Mutating a nanobody against a NIPSNAP domain-containing protein

The target was a NIPSNAP domain-containing protein from Pseudomonadota.

Target sequence: MIVEMRTYSLTPGSVSKWLRLYEEKGFPVHKEILGNLIGYFHTEIGDVNEVIHMWGYESFEDRQQRRAQLAKHADWQAFLADALPILQTQQIKILSCATFSPIR

Starting nanobody, numbered sequentially along the chain: QVQLQESGGGLVQPGGSLRLSCAASGSTFRIDDSGWYRQAPGKQRELVAAIISDGSTKYADSVKGRFTISRDNAKNTVYLQMNSLKPEDTAVYYCTADLAYLDAAYWGQGTQVTVSS

Here is the predicted structure of the unmutated complex.
């Protein structure tokens, strides 16, 4: 399993707005298509305008196939139209699991 | 709508070189993370090379030292330089790209690369 960690920096003060929008319009289709949400977090102390989410995939090929389905989905496209004005930057890391990790 | 178009495929002798190009058109979004995959007849599609937003690259072991992925942000284009080609490199090569800030991927139609004597 590989793990994708996505860190989004949002417009200041918009984390609650992002989480409501995502839960209502983005998460159902995102979860349905990607399938393996490891966790979805927002910063309590530190860079407080960030959300961090992690998704598991079987392989790079599995990741690209699922994300291609997402690109075609009308609900995902509609979510992005509302969400992109709030999103300032993103950072992405693709991780391998250590043998001792409880998530592997 | 976003369209990825590959070019530069063809027939080449063993030891030869090809340069593949993948251009994104019909979009206001930049190419971000991108890559090249290949599929030989009867096989699953496999990663060949990837380049991510910070410029970091990854290569399949079978192509390391022979293939180089690069990106031209001004042209919104990704390249794959393929040197020292082998018959085993024969496949349809597909470009894939994320567009900036979308958690979604796009694929091109594919370009045939054939390496034969």
């Amino acid at each position: 399993m590989i793990v994708e960690m996505r860190t989004y920096s949002l417009t200041p003060g918009s984390v609650s707005k992002w989480l409501r929008l995502y839960e209502e319009k983005g998460f159902p289709v995102h979860k349905e298509i990607l399938g393996n949400l490891i966790g979805y977090f927002h910063t309590e102390i530190g860079d407080v305008n960030e959300v961090i989410h992690m998704w598991g995939y079987e392989s790079f090929e599995d990741r690209q196939q699922r994300r291609a389905q997402l690109a075609k989905h009308a609900d995902w496209q509609a979510f992005l139209a509302d969400a992109l004005p709030i999103l300032q930057t993103q950072q992405i890391k693709i991780l391998s699991c250590a043998t001792f990790s409880p998530i592997r | 709508q976003v369209q990825l178009q590959e070019s530069g495929g063809g027939l080449v002798q063993p030891g030869g070189s090809l340069r593949l190009s993948c251009a994104a058109s019909g979009s206001t979004f930049r190419i971000d993370d991108s890559g090249w995959y290949r599929q030989a007849p009867g096989k699953q599609r496999e990663l060949v090379a990837a380049i991510i937003s910070d410029g970091s690259t990854k290569y399949a072991d079978s192509v390391k030292g022979r293939f180089t992925i690069s990106r031209d942000n001004a042209k919104n284009t990704v390249y794959l330089q393929m040197n020292s080609l082998k018959p085993e490199d024969t496949a349809v090569y597909y470009c894939t790209a994320d567009l900036a800030y979308l958690d979604a991927a796009y694929w091109g139609q594919g370009t045939q690369v054939t390496v034969s004597s």

All structures and outcomes here came from computed predictions, and no affinity was measured.

D98->L + L102->W, when placed in the starting design, shifted predicted binding unfavorably. Both positions lie in the binder's CDR3, where D98 had formed salt bridges with the target's helical R63 and R67, and L102 had rested against its L80 and L84. The mutant could not be placed reliably. Leucine cannot pair with arginine as a carboxylate does, and tryptophan needs far more room than leucine, so either may have hurt. The starting design remained the running best.

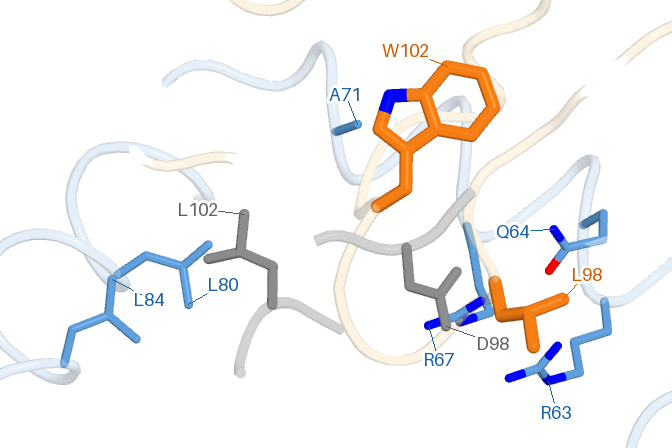
L102->W and D98->L overlaid on the earlier pose near target R63, R67, L80 and L84, with old side chains gray, new ones orange and target residues blue. Throughout, dashed lines are the polar contacts of just the one model drawn; only those that persist from model to model count as bonds in the text.

In the presence of D33->K + D103->Y + A105->W, predicted binding appeared diminished. The binder's D33, in CDR1, had only grazed target R63 and I92. In CDR3, D103 had paired with target R6 and R67, and A105 had lain against R67 with a backbone hydrogen bond. No dependable pose emerged. Added positive charge and bulk beside these arginines could plausibly explain the drop.

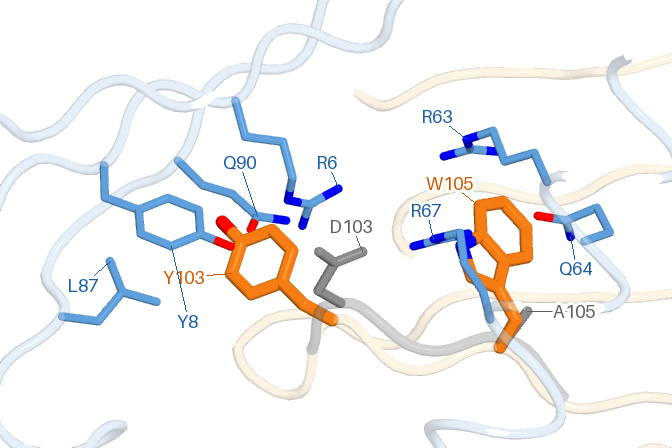
D103->Y and A105->W overlaid on the earlier pose near target R6, R63 and R67.

When it came to Y101->E + Y106->A, modelled binding got worse. These CDR3 tyrosines had covered separate target patches, Y101 over L87, T89 and Q90, and Y106 over A71. The mutant's placement was uncertain, but losing the broad aromatic surfaces is a reasonable suspect.

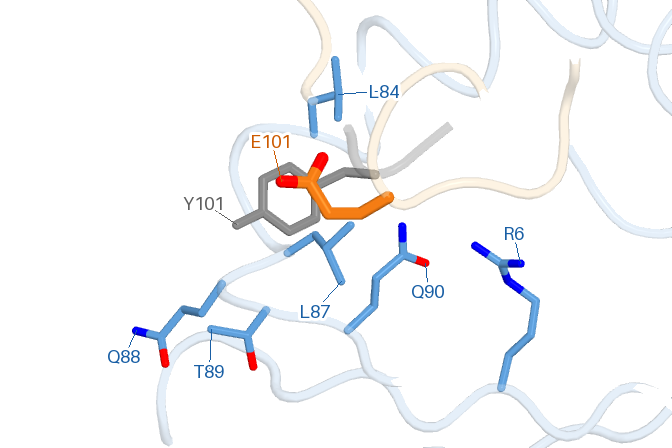
Y101->E with target L84, L87, T89 and Q90.

Mutant D98->L + D103->E behaved as a compromised binder in the prediction. Both aspartates had engaged the target's arginines, and the new interface could not be read with confidence. Glutamate retained the charge at binder position 103, so I would infer that this could not cover for the charge lost at 98, or that the longer side chain itself fitted poorly.

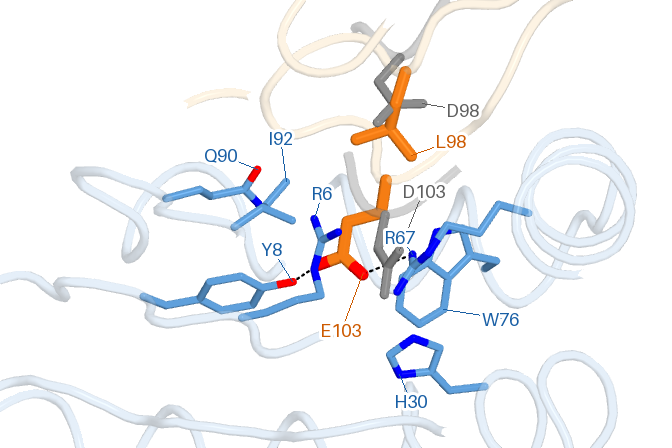
D103->E and D98->L with target R6, H30 and R67.

F29->M + D103->Y yielded a binder predicted to grip the target less firmly than the running best. The CDR1 ring of F29 had touched target L84, while D103 had reached in to R6, R67 and H30. With no settled pose, the more flexible methionine and the much larger tyrosine both remained possible causes.

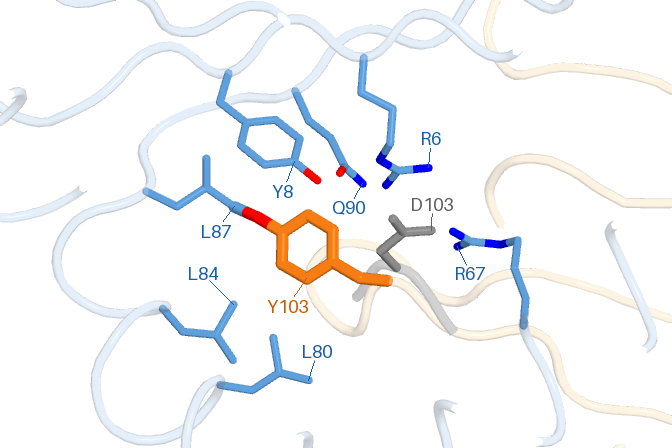
D103->Y with target R6, Y8 and R67.

With D33->V + K58->M, predicted binding stayed about where it was. Valine made a hydrophobic contact with I92 on a target strand, which the aspartate had only brushed. In CDR2, methionine gave up the lysine's contact with target F60. The binder's framework Y37 also moved its hydrogen bond from the backbone of target F60 to that of E61. Gains and losses may have cancelled, and the starting design stayed the running best.

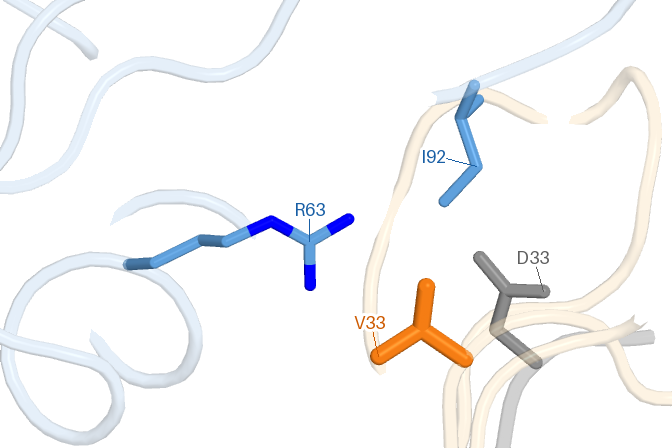
D33->V with target R63 and I92.

Placing D32->Q + T96->L + L102->I in the running best shifted computed binding unfavorably. The binder's D32, in CDR1, had hydrogen-bonded to target Q90, and T96, at the base of CDR3, to Q64. Leucine has no side-chain group for such a bond, and isoleucine at 102 would present a different shape to target L80 and L84. The pose was too uncertain to tell these effects apart.

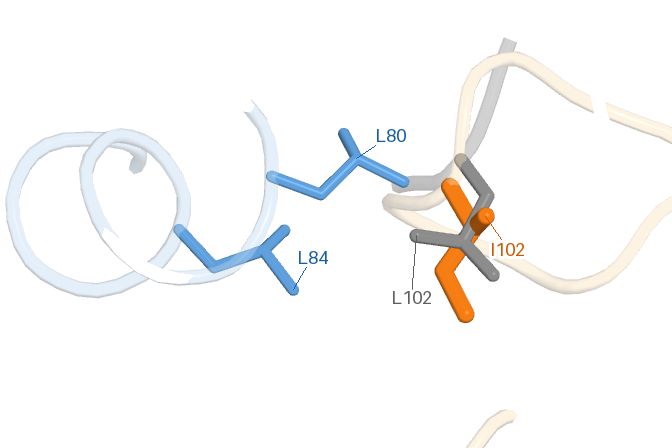
L102->I with target L80 and L84.

With L102->V + D103->R + A104->W present, predicted binding appeared greatly diminished, and no convincing complex formed. This shortened the binder's leucine, put positive charge where aspartate had met target R6 and R67, and set a large ring where A104 had fitted against target L70 and A71. Repulsion and crowding were both plausible.

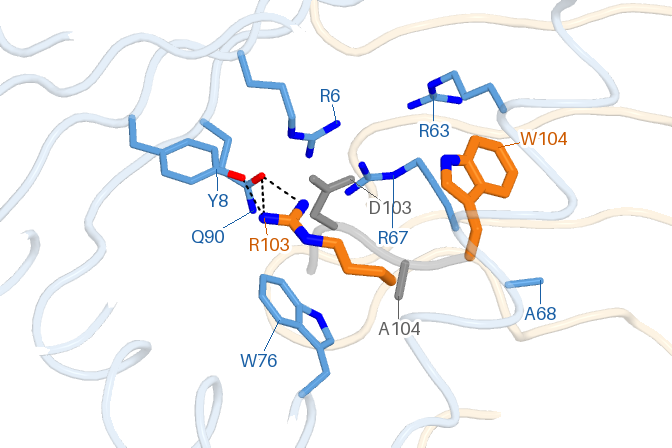
D103->R and A104->W with target R6, R63, R67 and W76.

As for D98->K + Y101->I, modelled binding got much worse. Lysine reversed the binder's charge facing target R63 and R67, and isoleucine removed the ring lying along target L87, T89 and Q90. The new contacts could not be trusted, although a positive side chain among arginines would be expected to pay a price.

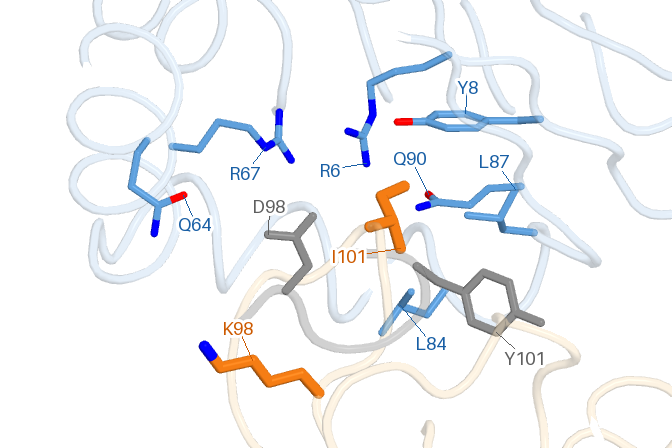
Y101->I and D98->K with target R6, R67, L87 and Q90.

Mutant T96->D + A104->I was predicted to behave about like the running best. The binder's new aspartate still touched target Q64 but lost the hydrogen bond. Isoleucine kept the alanine's contacts with target L70 and A71, reached W76, and made a backbone hydrogen bond to R67, while binder D98 picked up target R6. There seemed to be room for a larger aliphatic group at 104, but the pair brought no net gain and was not kept.

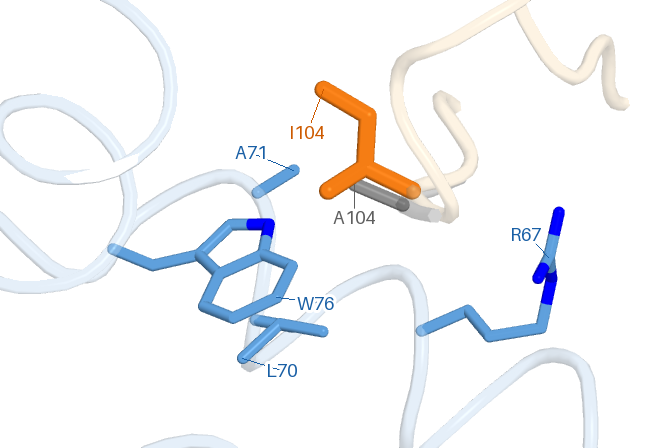
A104->I with target R67, L70, A71 and W76.

T96->W + L102->M + A104->T gave a binder expected to hold the target less firmly. Tryptophan replaced the small hydrogen-bonding partner of target Q64, methionine replaced the leucine against L80 and L84, and threonine brought a hydroxyl to the nonpolar L70 and A71. Each could have been a poor match, and the model offered no clear pose to decide among them.

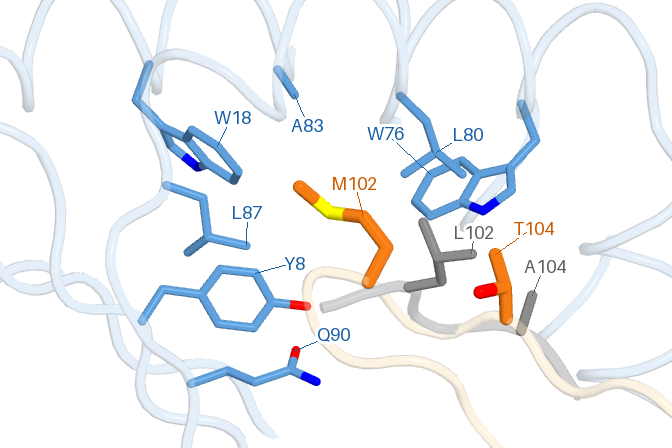
L102->M and A104->T with target W76, L80 and L87.

What happened with I52->L + D98->E was that predicted binding went up sharply. In CDR2, I52 had lacked a consistent partner, whereas leucine reached target I94. Where D98 had paired with target R63 and R67, E98 paired with R6 and R67 and hydrogen-bonded to Q90. Binder D103 also gained a backbone hydrogen bond to R67. Glutamate's extra methylene probably let it link the target's helix and sheet, though the leucine may have contributed too. This mutant became the running best.

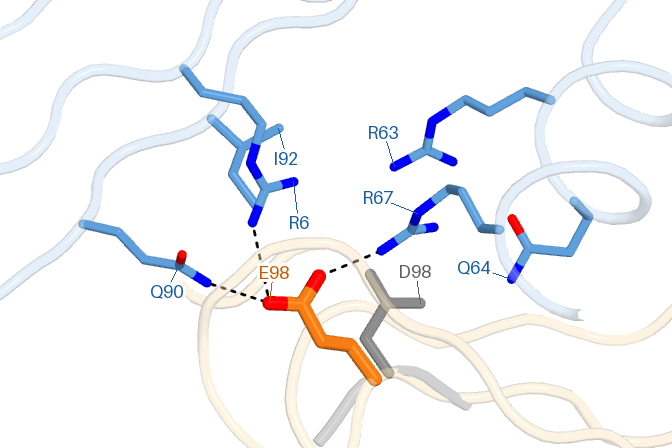
D98->E with target R6, R63, R67 and Q90.

D32->I + D103->G, introduced into that running best, shifted predicted binding very unfavorably. The binder's D32 was by then only skimming target Q90, and isoleucine leaned on I92 instead. Glycine kept the backbone bond to target R67 but shed the salt bridges with R6 and R67 and the hydrogen bond to H30, along with an unfavorable approach to E4. Elsewhere, binder E98 came near that same negative E4, D33 left target I92, Y37 left F60 and L102 left Y8, while Y101 gained hydrogen bonds at Q88 and Q90. The drop may have reflected this wider rearrangement, and neither mutation was kept from this mutant.

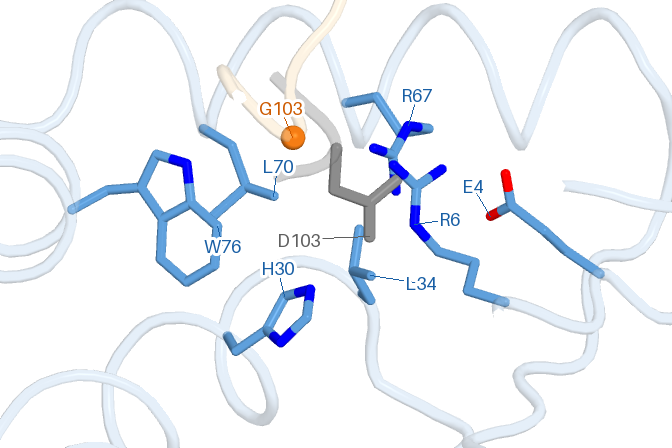
D103->G with target E4, R6, H30 and R67.

In the presence of A100->L + Y101->F + D103->G, modelled binding appeared enhanced. The binder's A100 had made no lasting contact, but leucine settled against target Q90. Phenylalanine kept the tyrosine's contacts with target L84, L87 and Q90 and extended to Q88 and T89. Glycine only brushed R6, R67, L70 and W76. So the salt bridges of D103 were dispensable in this setting, perhaps because of better nonpolar packing beside it. All three mutations went into the new running best.

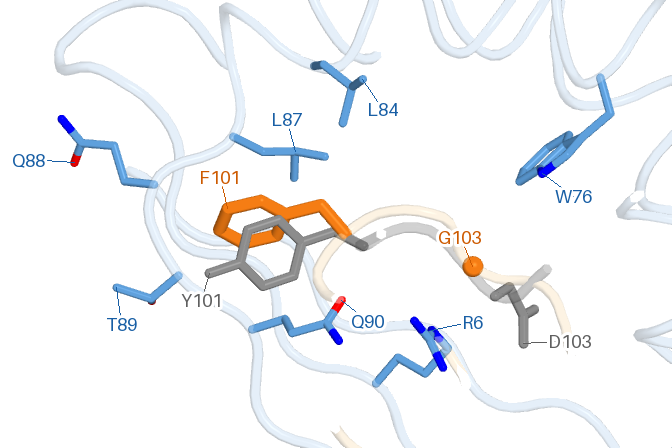
D103->G and Y101->F with target R6, L84, L87, T89 and Q90.

When it came to D32->N + T96->V + L100->I, predicted binding got far worse, leaving no reliable pose. In the running best, binder D32 hydrogen-bonded to target Q90, L100 lay against it, and T96 hydrogen-bonded to Q64. The replacements were similar in size, but they removed a charge, removed a hydroxyl and moved a branch point. Any of these could have mattered.

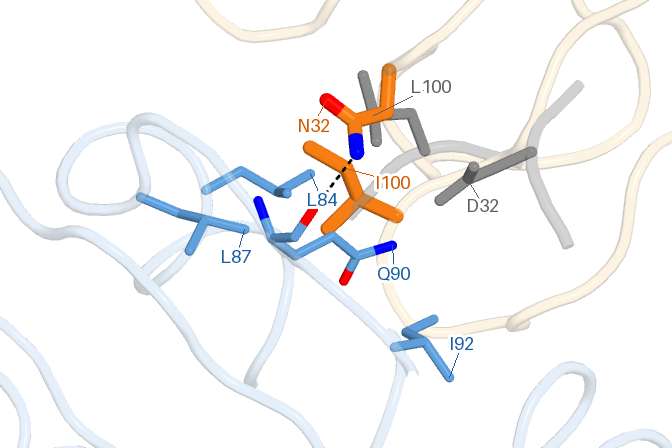
L100->I and D32->N with target L87, Q90 and I92.

Mutant D32->I + D33->Y behaved as an improved binder in the model. Isoleucine traded the hydrogen bond to target Q90 for hydrophobic contact with I92. Binder D33 had been paired with target R63 and R67 but sat close to the negative E4; tyrosine removed that repulsion and lay along R63 and Q64. Binder E98 switched from R67 to R63 and lost its bond to Q90, F101 gained a backbone bond to Q90, A105 reached Q64, and L102 left L84. CDR1 apparently did better here with packing than with charge. Since D32->I had also featured in a much poorer mutant, its value seemed to depend on the surrounding residues. Both mutations joined the running best.

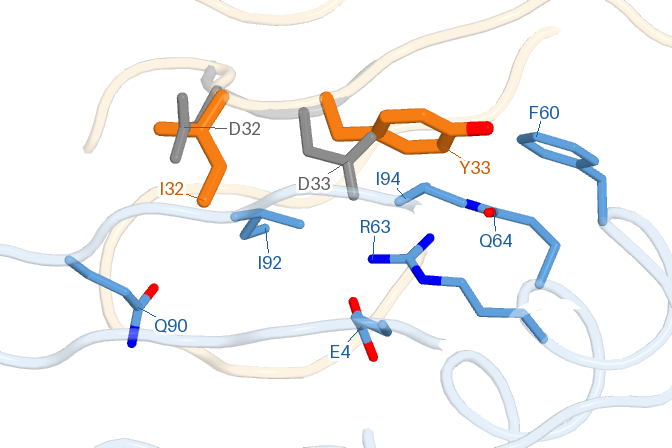
D33->Y and D32->I with target E4, R63, Q64 and I92.

T96->I + L100->V + L102->W produced a binder predicted to grip far less firmly than the running best, with no trustworthy pose. Isoleucine removed the hydroxyl facing target Q64, and valine shortened the side chain against Q90. Binder L102 now held target W76 through its backbone, a bond that a bulky tryptophan might have displaced.

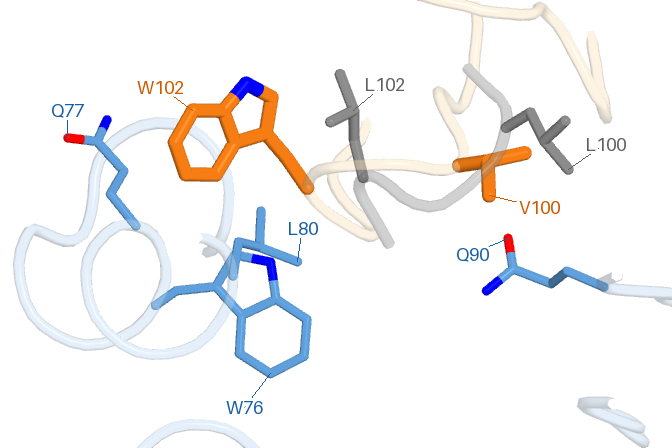
L102->W and L100->V overlaid on the earlier pose near target W76, L80 and Q90.

With L52->R + G103->E, computed binding went down steeply. Binder L52 had been resting on target I92, a poor partner for a charged arginine. G103 had made a backbone bond to target R67, and glutamate restored negative charge there, but with more bulk than the original aspartate. The pose was uncertain, so neither could be singled out.

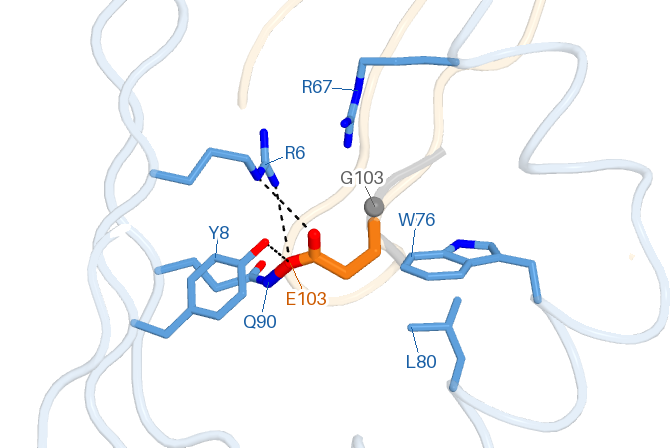
G103->E with target R6, R67 and W76.

The best design overall therefore carried D32->I + D33->Y + I52->L + D98->E + A100->L + Y101->F + G at position 103 in place of D. It had a confidently modelled interface and was predicted to bind far better than the start.

Final sequence: QVQLQESGGGLVQPGGSLRLSCAASGSTFRIIYSGWYRQAPGKQRELVAAILSDGSTKYADSVKGRFTISRDNAKNTVYLQMNSLKPEDTAVYYCTAELLFLGAAYWGQGTQVTVSS

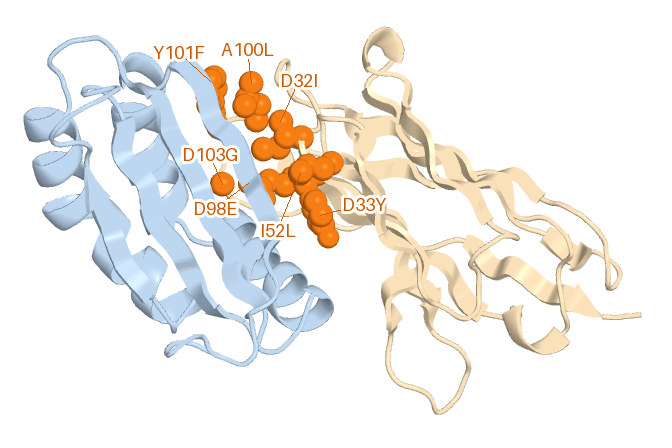
The final complex, with the target pale blue, the binder pale orange and side chains that differ from the start as orange spheres.

Taken together, the predictions favored an acidic residue at binder position 98, with glutamate reaching target R6 and R63 in the best design. Around it they favored packing: phenylalanine at 101 across target L84 and L87 to Q90, leucine at 100 against Q90, aliphatic residues at 32 and 52 against I92, and tyrosine at 33 along R63 and Q64. They also favored keeping the binder's T96 at target Q64, L102 near W76, and a compact 103 to 105 stretch whose backbone bonded to R67, with framework Y37, L47 and W107 supporting the contact with the helix at F60 to Q64.

The predictions disfavored mutants with new positive charges, a non-acidic residue at binder position 98, a non-aromatic one at 101, hydrophobic replacements at 96, any tested replacement of L102, or anything larger than aspartate at 103. Every mutation was tested in combination, so these preferences remain inferences about individual positions.